# Side chains at the interface of a Gp107 minibinder

The site on Gp107 poses a problem of mixed chemistry. Its helices present aromatic rings and methionines, which call for nonpolar partners, while nearby acidic side chains and backbone groups call for polar ones. A 63-residue minibinder has to accommodate both with two helices.

Target sequence: MLLLLLSHFVGDYTFQTEYMALNKGKDNYILAAHVATWTYVIYMMAHFLGLHVSEELLVFVLFIPHYVMDYIKARNNLWCKKVSPKLALTIDQSFHFLQIIVFYMIAR

Starting binder: SPRERLLRFGAFVRDAYLDVASRRADEYYAAGRGPRPSYERDVARVRLFLAFLDASEAWVRSQ

This is the structural model for those sequences.
């Protein structure tokens, strides 16, 4: 569990270039590249740990929910402007933490 | 074939990540001036991720 959370941080922050971070809100391909990178890092760690990972788990628990959440956050029209930037970040990271928990509970 | 799926996914991610990295390089040279430390940090992250991909592929093939 702890290694999967570390992998989330690595995929979401360490491997996200500044260019990606600034441009994923404007370019869906760049967003998809970021989310695919994050998904791969989680998947590689899960494989290393001997977890059983289906394609459906990768797509519907990891990739799609992260892409949608990052897409909504990047488009930032209503909900993010109504909450502080710190709270928006906290909500976003809590969602990804929950994704990792759900992923682990299914893959174990 | 979880092994094959992991290898194909890694190849896809490598291609997509490099495409984005090449866009950064193109913009940097076209501008002629950019924040040099920011560009160098992005290059360092790209190198780190490519090393991770290489190690991951080697690990998977060794199993």
């Amino acid at each position: 569990m702890l290694l999967l959370l570390l992998s989330h941080f690595v995929g979401d922050y360490t491997f996200q270039t500044e260019y990606m971070a600034l441009n994923k809100g404007k370019d869906n391909y760049i967003l998809a590249a970021h989310v695919a990178t994050w998904t791969y890092v989680i998947y590689m760690m899960a494989h290393f740990l001997g977890l059983h990972v289906s394609e459906e788990l990768l797509v519907f628990v990891l990739f799609i929910p992260h892409y949608v959440m990052d897409y909504i956050k990047a488009r930032n029209n209503l909900w993010c402007k109504k909450v502080s930037p710190k709270l928006a970040l906290t909500i976003d990271q809590s969602f990804h933490f929950l994704q990792i928990i759900v992923f682990y509970m299914i893959a174990r | 074939s979880p092994r094959e799926r992991l290898l194909r996914f890694g190849a896809f991610v490598r291609d997509a990540y490099l495409d984005v990295a090449s866009r950064r390089a193109d913009e940097y040279y076209a501008a002629g001036r950019g924040p040099r430390p920011s560009y160098e940090r992005d290059v360092a992250r790209v190198r780190l991720f490519l090393a991770f991909l290489d190690a991951s592929e080697a690990w998977v093939r060794s199993q």

All structures here, and all verdicts on binding, are computed rather than measured. Each mutant is made from the current lead, the best design so far, and is compared with it.

## Helix 2 and its neighbours on helix 1

Per the model, Trp59Leu probably leaves recognition of the target intact. The binder's tryptophan lies against the target's Met44 and Phe48, whereas leucine reaches only Met44. Binder Gln63 meanwhile gains a hydrogen bond and packing with target His47, which may offset the loss. The lead keeps Trp59.

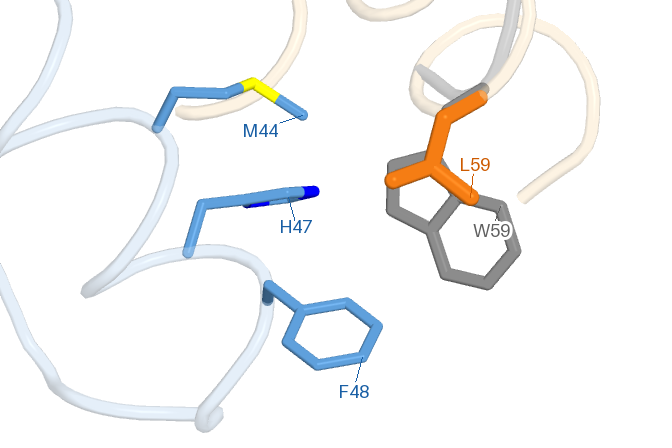
Trp59Leu beside target Met44, His47 and Phe48, with the old side chain gray, the new one orange and the target's residues blue. The close-ups each come from a single predicted structure, whose polar contacts are dashed; the text goes by what most predictions agree on, which may be fewer bonds.

Tyr17Ile, on helix 1, leaves predicted binding level with the current lead. Tyrosine donates a hydrogen bond to the backbone of target Phe15 and rests against Met20 and Thr37. Isoleucine holds only the Met20 contact, and binder Arg5 slips off target Ser54. The hydroxyl's bond appears dispensable here, but the change is not adopted.

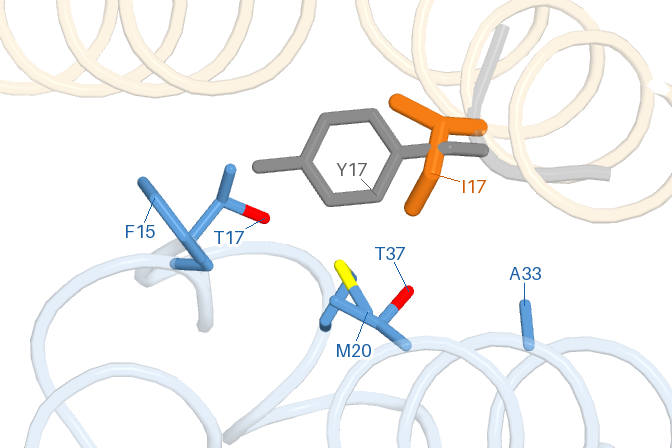
Tyr17Ile with target Phe15, Met20 and Thr37.

Following Leu48Ala, predicted binding is enhanced. The helix 2 leucine sits against target Phe15, which alanine only grazes, so the contacts do not explain the gain. Relief of crowding is one possibility, and alanine's preference for helices is another. This mutant becomes the current lead.

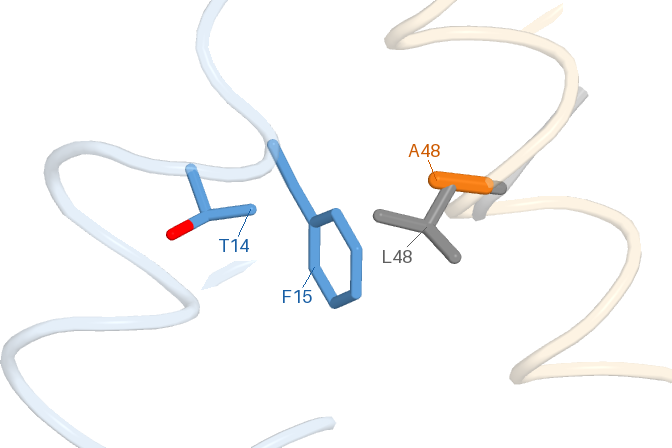
Leu48Ala next to target Thr14 and Phe15.

If Tyr17Phe and Arg45Phe are introduced together, binding is expected to weaken. The new rings retain contact with target Met20 and Thr17, respectively. However, position 17 loses Thr37 and its bond to the Phe15 backbone, and position 45 loses its bonds to the backbone of Tyr13 and Thr14. Removing both donors at once may be costly, though neither change can be blamed alone. Both are discarded.

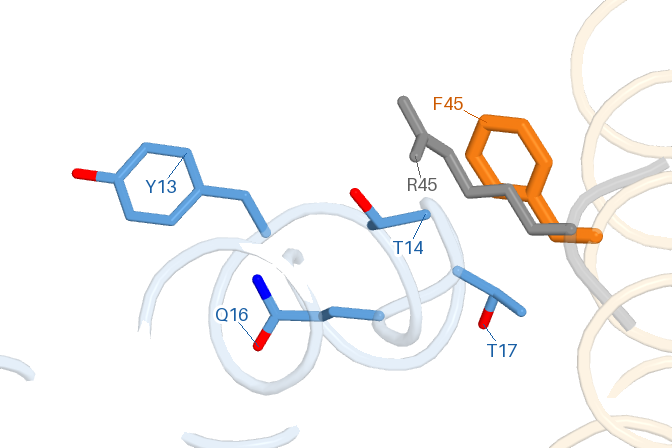
Arg45Phe near target Tyr13, Thr14 and Thr17.

In the model, Arg41Val probably preserves recognition. Arginine forms a salt bridge with target Glu18, while valine finds no lasting partner, and binder Arg33 comes near the like-charged target Lys26. Salt bridges often yield little once the cost of shedding water is paid, which may apply here. Arg41 stays.

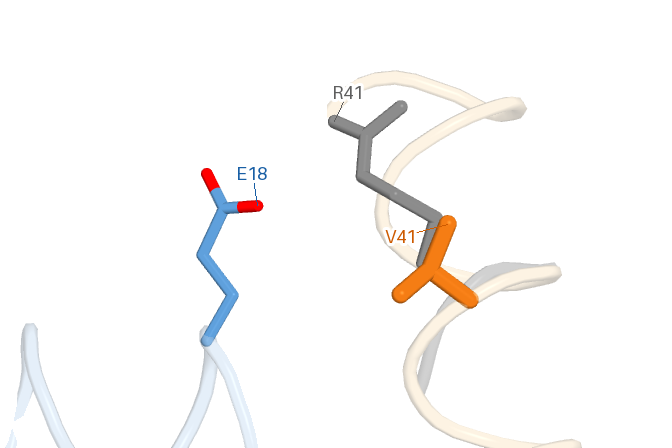
Arg41Val opposite target Glu18.

Ser56Pro on the binder puts predicted binding below the current lead. Proline keeps serine's contact with target Met44 and adds Phe48, and binder Tyr17 gains target Phe15. But binder Trp59 loses target Met44 and His47, and Val60 shifts from Met44 to Phe48. Proline lacks the amide hydrogen needed within a helix, so it plausibly distorts this stretch. Serine is retained.

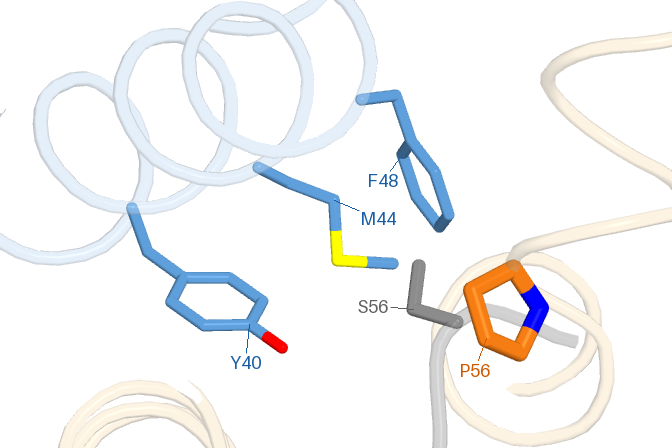
Ser56Pro with target Tyr40, Met44 and Phe48.

After Arg5Gln and Phe52Leu, modelled binding is reduced. Gln5 keeps the hydrogen bond to target Tyr43 and makes one to Glu55, but gives up arginine's hold on Ser54 and the Val53 backbone. Leu52 still meets target Phe15 and Met44, yet lacks the ring's contacts with Tyr40 and Val41. Either loss could outweigh the new pairings of binder Phe9 with target Leu58 and binder Arg45 with target Glu18. The lead is unchanged.

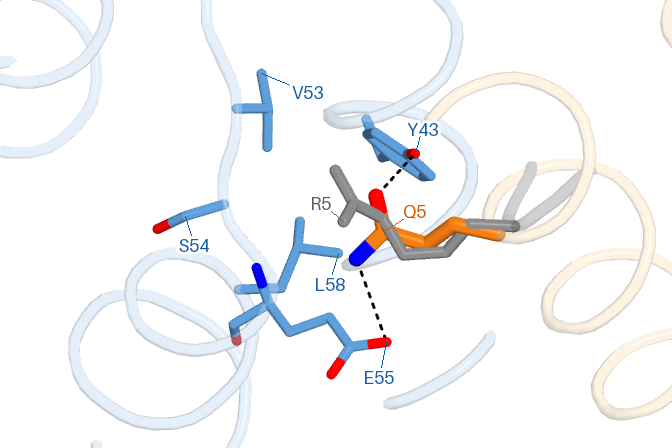
Arg5Gln among target Tyr43, Val53, Ser54 and Glu55.

## The patch around the target's Tyr29 and Ala33

If Val20Tyr is introduced, binding is predicted to stay about the same. Both side chains touch target Tyr29, Ile30 and Ala33, but only valine contacts Tyr19. Binder Ala21 gains target Met20, while binder Asp19 loses its hydrogen bond to target Tyr29. The larger ring seems to rearrange contacts for no net benefit, and Val20 remains.

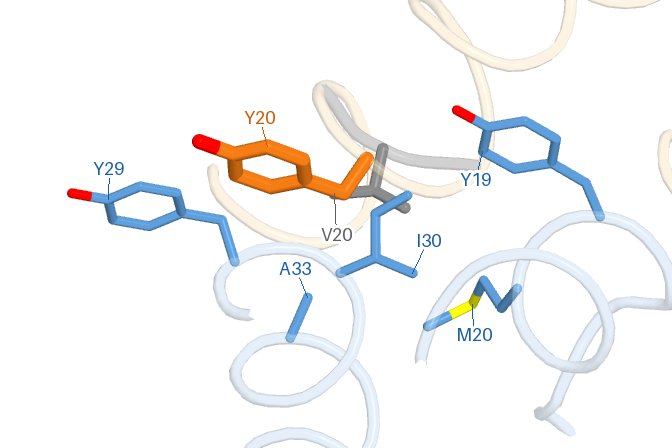
Val20Tyr with target Tyr19, Tyr29, Ile30 and Ala33.

Per the model, Ala16Leu probably enhances recognition. Alanine scarcely reaches target Tyr29 and Ala33, whereas leucine settles against both. Filling this nonpolar gap is the likely benefit, even though binder Val20 loses target Tyr19. Leu16 joins Ala48 in the current lead.

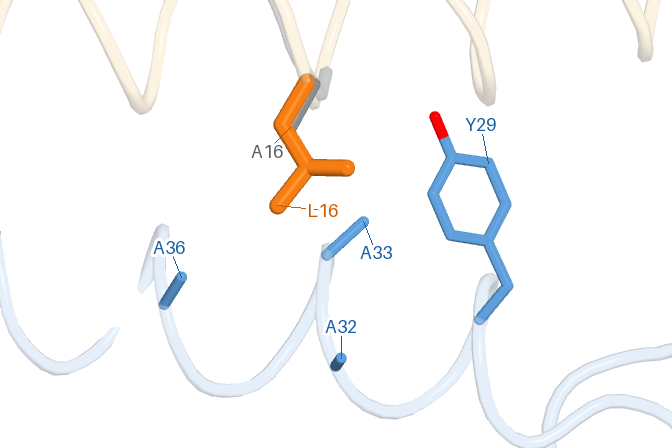
Ala16Leu facing target Tyr29, Ala32, Ala33 and Ala36.

## The target's Tyr40 and Met44

With Leu6Pro and Ser56Ala on the binder, predicted binding is up on the current lead. Pro6 keeps leucine's contacts with target Tyr43, Met44 and His47, and trades packing against Tyr40 for a hydrogen bond from its own backbone to that residue. Ala56 touches Met44, as serine does. Binder Phe9 gains target Leu58, while binder Phe52 and Val60 lose Met44. Proline may be easier to accommodate near the start of a helix, and alanine suits a nonpolar neighbour, but the credit belongs to the pair. Both are carried forward.

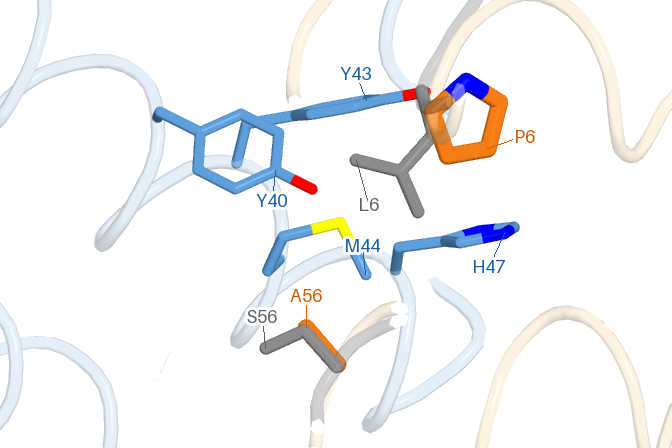
Leu6Pro and Ser56Ala with target Tyr40, Tyr43, Met44 and His47.

Following Leu53Met, predicted binding is essentially unaltered. Either side chain lies against target Tyr40, and binder Tyr17 picks up target Phe15 in the mutant. The Tyr40 ring seems content with either nonpolar partner. Leucine stays.

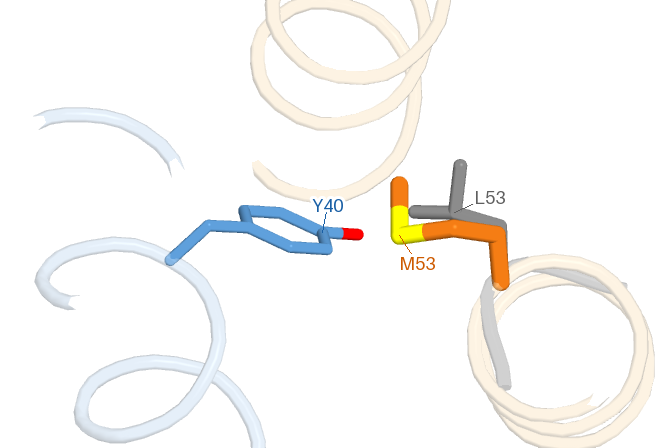
Leu53Met against target Tyr40.

If Pro6Leu and Leu16Ala restore the starting residues at both positions, binding is expected to weaken sharply. Position 6 exchanges its backbone hydrogen bond for packing against target Tyr40, position 16 withdraws from target Tyr29 and Ala33, and binder Phe9 loses target Leu58. Binder Val20 regains target Tyr19, and binder Phe52 and Val60 regain Met44, evidently without compensating. The drop fits the earlier benefit of Leu16 and suggests a role for Pro6, without isolating it. The lead keeps both.

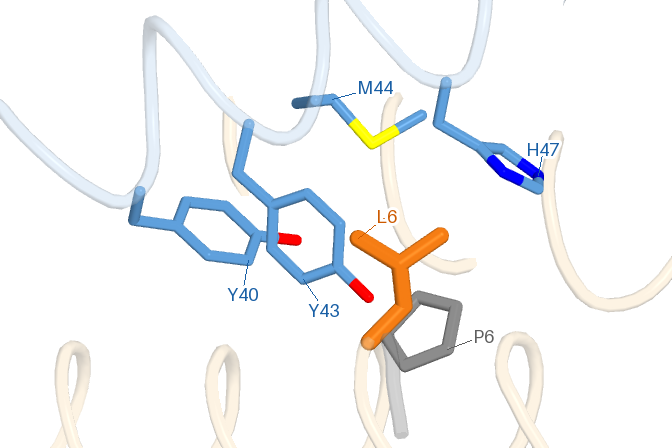
Pro6Leu beside target Tyr40, Tyr43, Met44 and His47.

## Around the target's Thr17, Glu18 and Tyr19

In the model, Tyr29Val probably impairs recognition severely. The binder's own Tyr29 only brushes target Glu18 and Tyr19, and valine makes no persistent contact. Binder Arg24 also loses its salt bridge to target Asp27. The direct contacts hardly explain so large a drop. The ring may support the binder's fold, or β-branched valine may unsettle the helix. Tyrosine is kept.

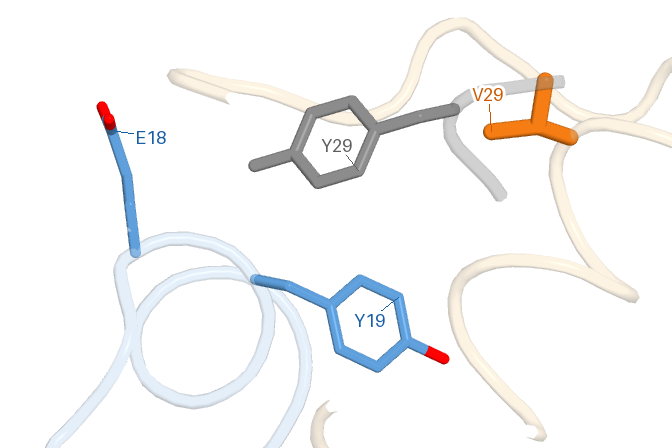
Binder Tyr29Val near target Glu18 and Tyr19.

Arg45Asp on the binder leaves predicted binding flat against the current lead. Arginine bonds to the backbone of target Thr14 and leans on Thr17, while aspartate merely skims the stretch from Thr14 to Thr17. Since even a charge reversal is tolerated, the earlier double phenylalanine mutant may have suffered from the combined losses or from the rings themselves. Arg45 remains.

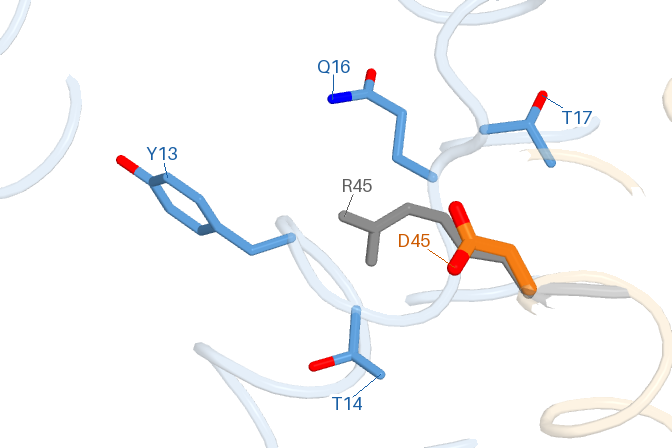
Arg45Asp alongside target Tyr13, Thr14, Gln16 and Thr17.

After Tyr28Phe, modelled binding is about the same. The ring stays against target Tyr19 and adds Leu22. Binder Val20 regains target Tyr19, while binder Arg5 loses its hydrogen bond to target Tyr43. The hydroxyl at position 28 appears unnecessary, but removing it brings no clear gain and the lead stands.

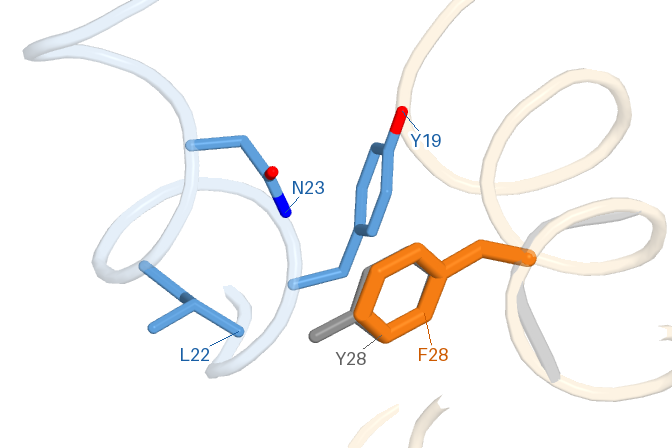
Tyr28Phe with target Tyr19, Leu22 and Asn23.

If Ala25Asn is introduced, binding is predicted to weaken greatly. Alanine's methyl group rests against target Tyr19, and asparagine forms no stable contact in its place. Binder Arg41 loses its salt bridge to target Glu18, binder Arg23 replaces Arg24 against target Tyr29, and binder Val20 picks up target Tyr19. A larger, polar group that is less comfortable in helices probably disrupts a close fit. Ala25 is retained.

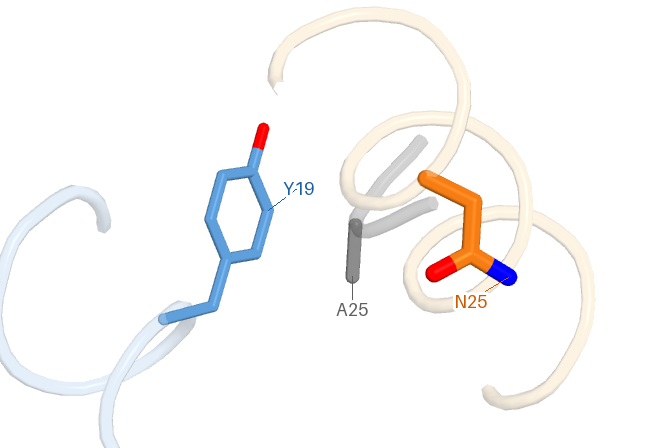
Ala25Asn next to target Tyr19.

## Near the target's Tyr43 and His47

Per the model, Arg5Tyr together with Ala21Tyr probably impairs recognition. Tyr5 lies against target Tyr43 and Leu58 but lacks arginine's Glu55 contact and its hydrogen bonds to Tyr43 and the Val53 backbone. Ala21 sits lightly by target Thr17 and Met20, whereas Tyr21 finds no consistent partner. Binder Pro6 also loses target Met44 and its bond to Tyr40, and binder Val13 loses target Thr37. Helix 1 may be displaced by either ring, and neither is kept.

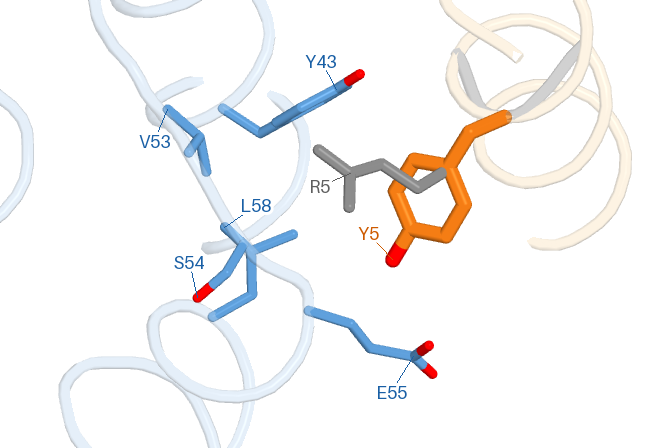
Arg5Tyr among target Tyr43, Val53, Glu55 and Leu58.

With Trp59Tyr on the binder, predicted binding is level with the current lead. Tyrosine reproduces tryptophan's contacts with target Met44, His47 and Phe48. Together with the leucine result, this suggests that the position accepts various large hydrophobic side chains. Trp59 stays.

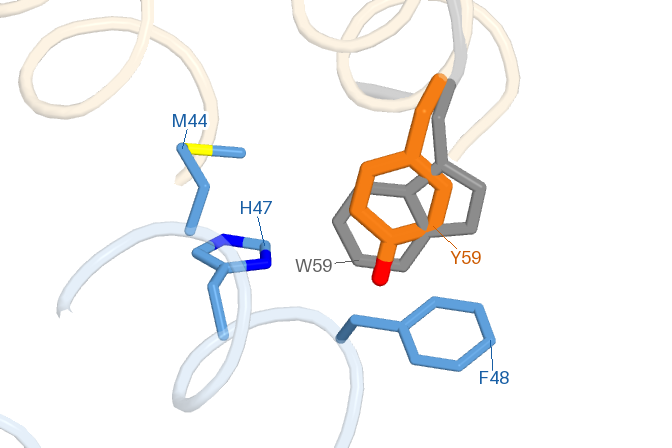
Trp59Tyr against target Met44, His47 and Phe48.

## What Gp107 wants from a binder

The best design carries Leu6Pro, Ala16Leu, Leu48Ala and Ser56Ala. It is predicted to bind far better than the starting design, and its modelled interface is a confident one.

Final binder: SPRERPLRFGAFVRDLYLDVASRRADEYYAAGRGPRPSYERDVARVRAFLAFLDAAEAWVRSQ

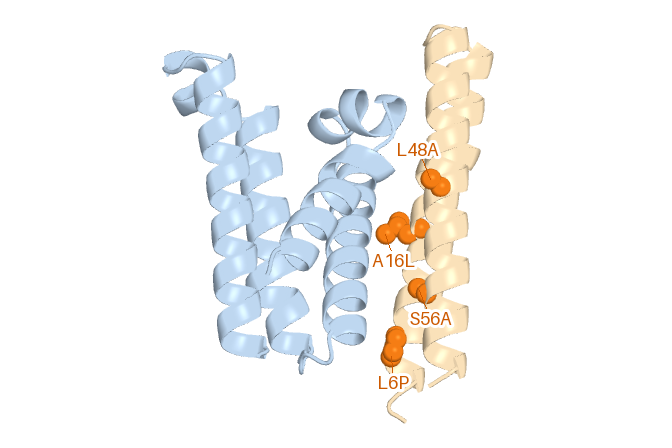
The final complex, with the target pale blue, the binder pale orange and the side chains that differ from the start shown as orange spheres.

The predictions favor a nonpolar core with side chains sized to the space available. On the binder, that means leucine at 16 to reach target Tyr29 and Ala33, alanine at 25 against target Tyr19, and alanine rather than leucine at 48 beside target Phe15. Pro6 and Ala56 are favored as a pair near target Tyr40 and Met44. Binder Phe9, Val13 and Phe49 also line the core, though none is varied here.

Binder Tyr29 is worth keeping despite its light contact. The case for Arg5, which bonds to target Tyr43 and the Val53 backbone, and for Phe52, against target Phe15, Tyr40 and Val41, is less certain because it rests on double mutants.

Binder positions 17, 20, 28, 53 and 59 each accept another hydrophobic or aromatic side chain, and the arginines at 41 and 45 can each be replaced without a predicted cost. The predictions argue against proline at 56, asparagine at 25 and valine at 29, and against pairing phenylalanines at 17 and 45 or tyrosines at 5 and 21.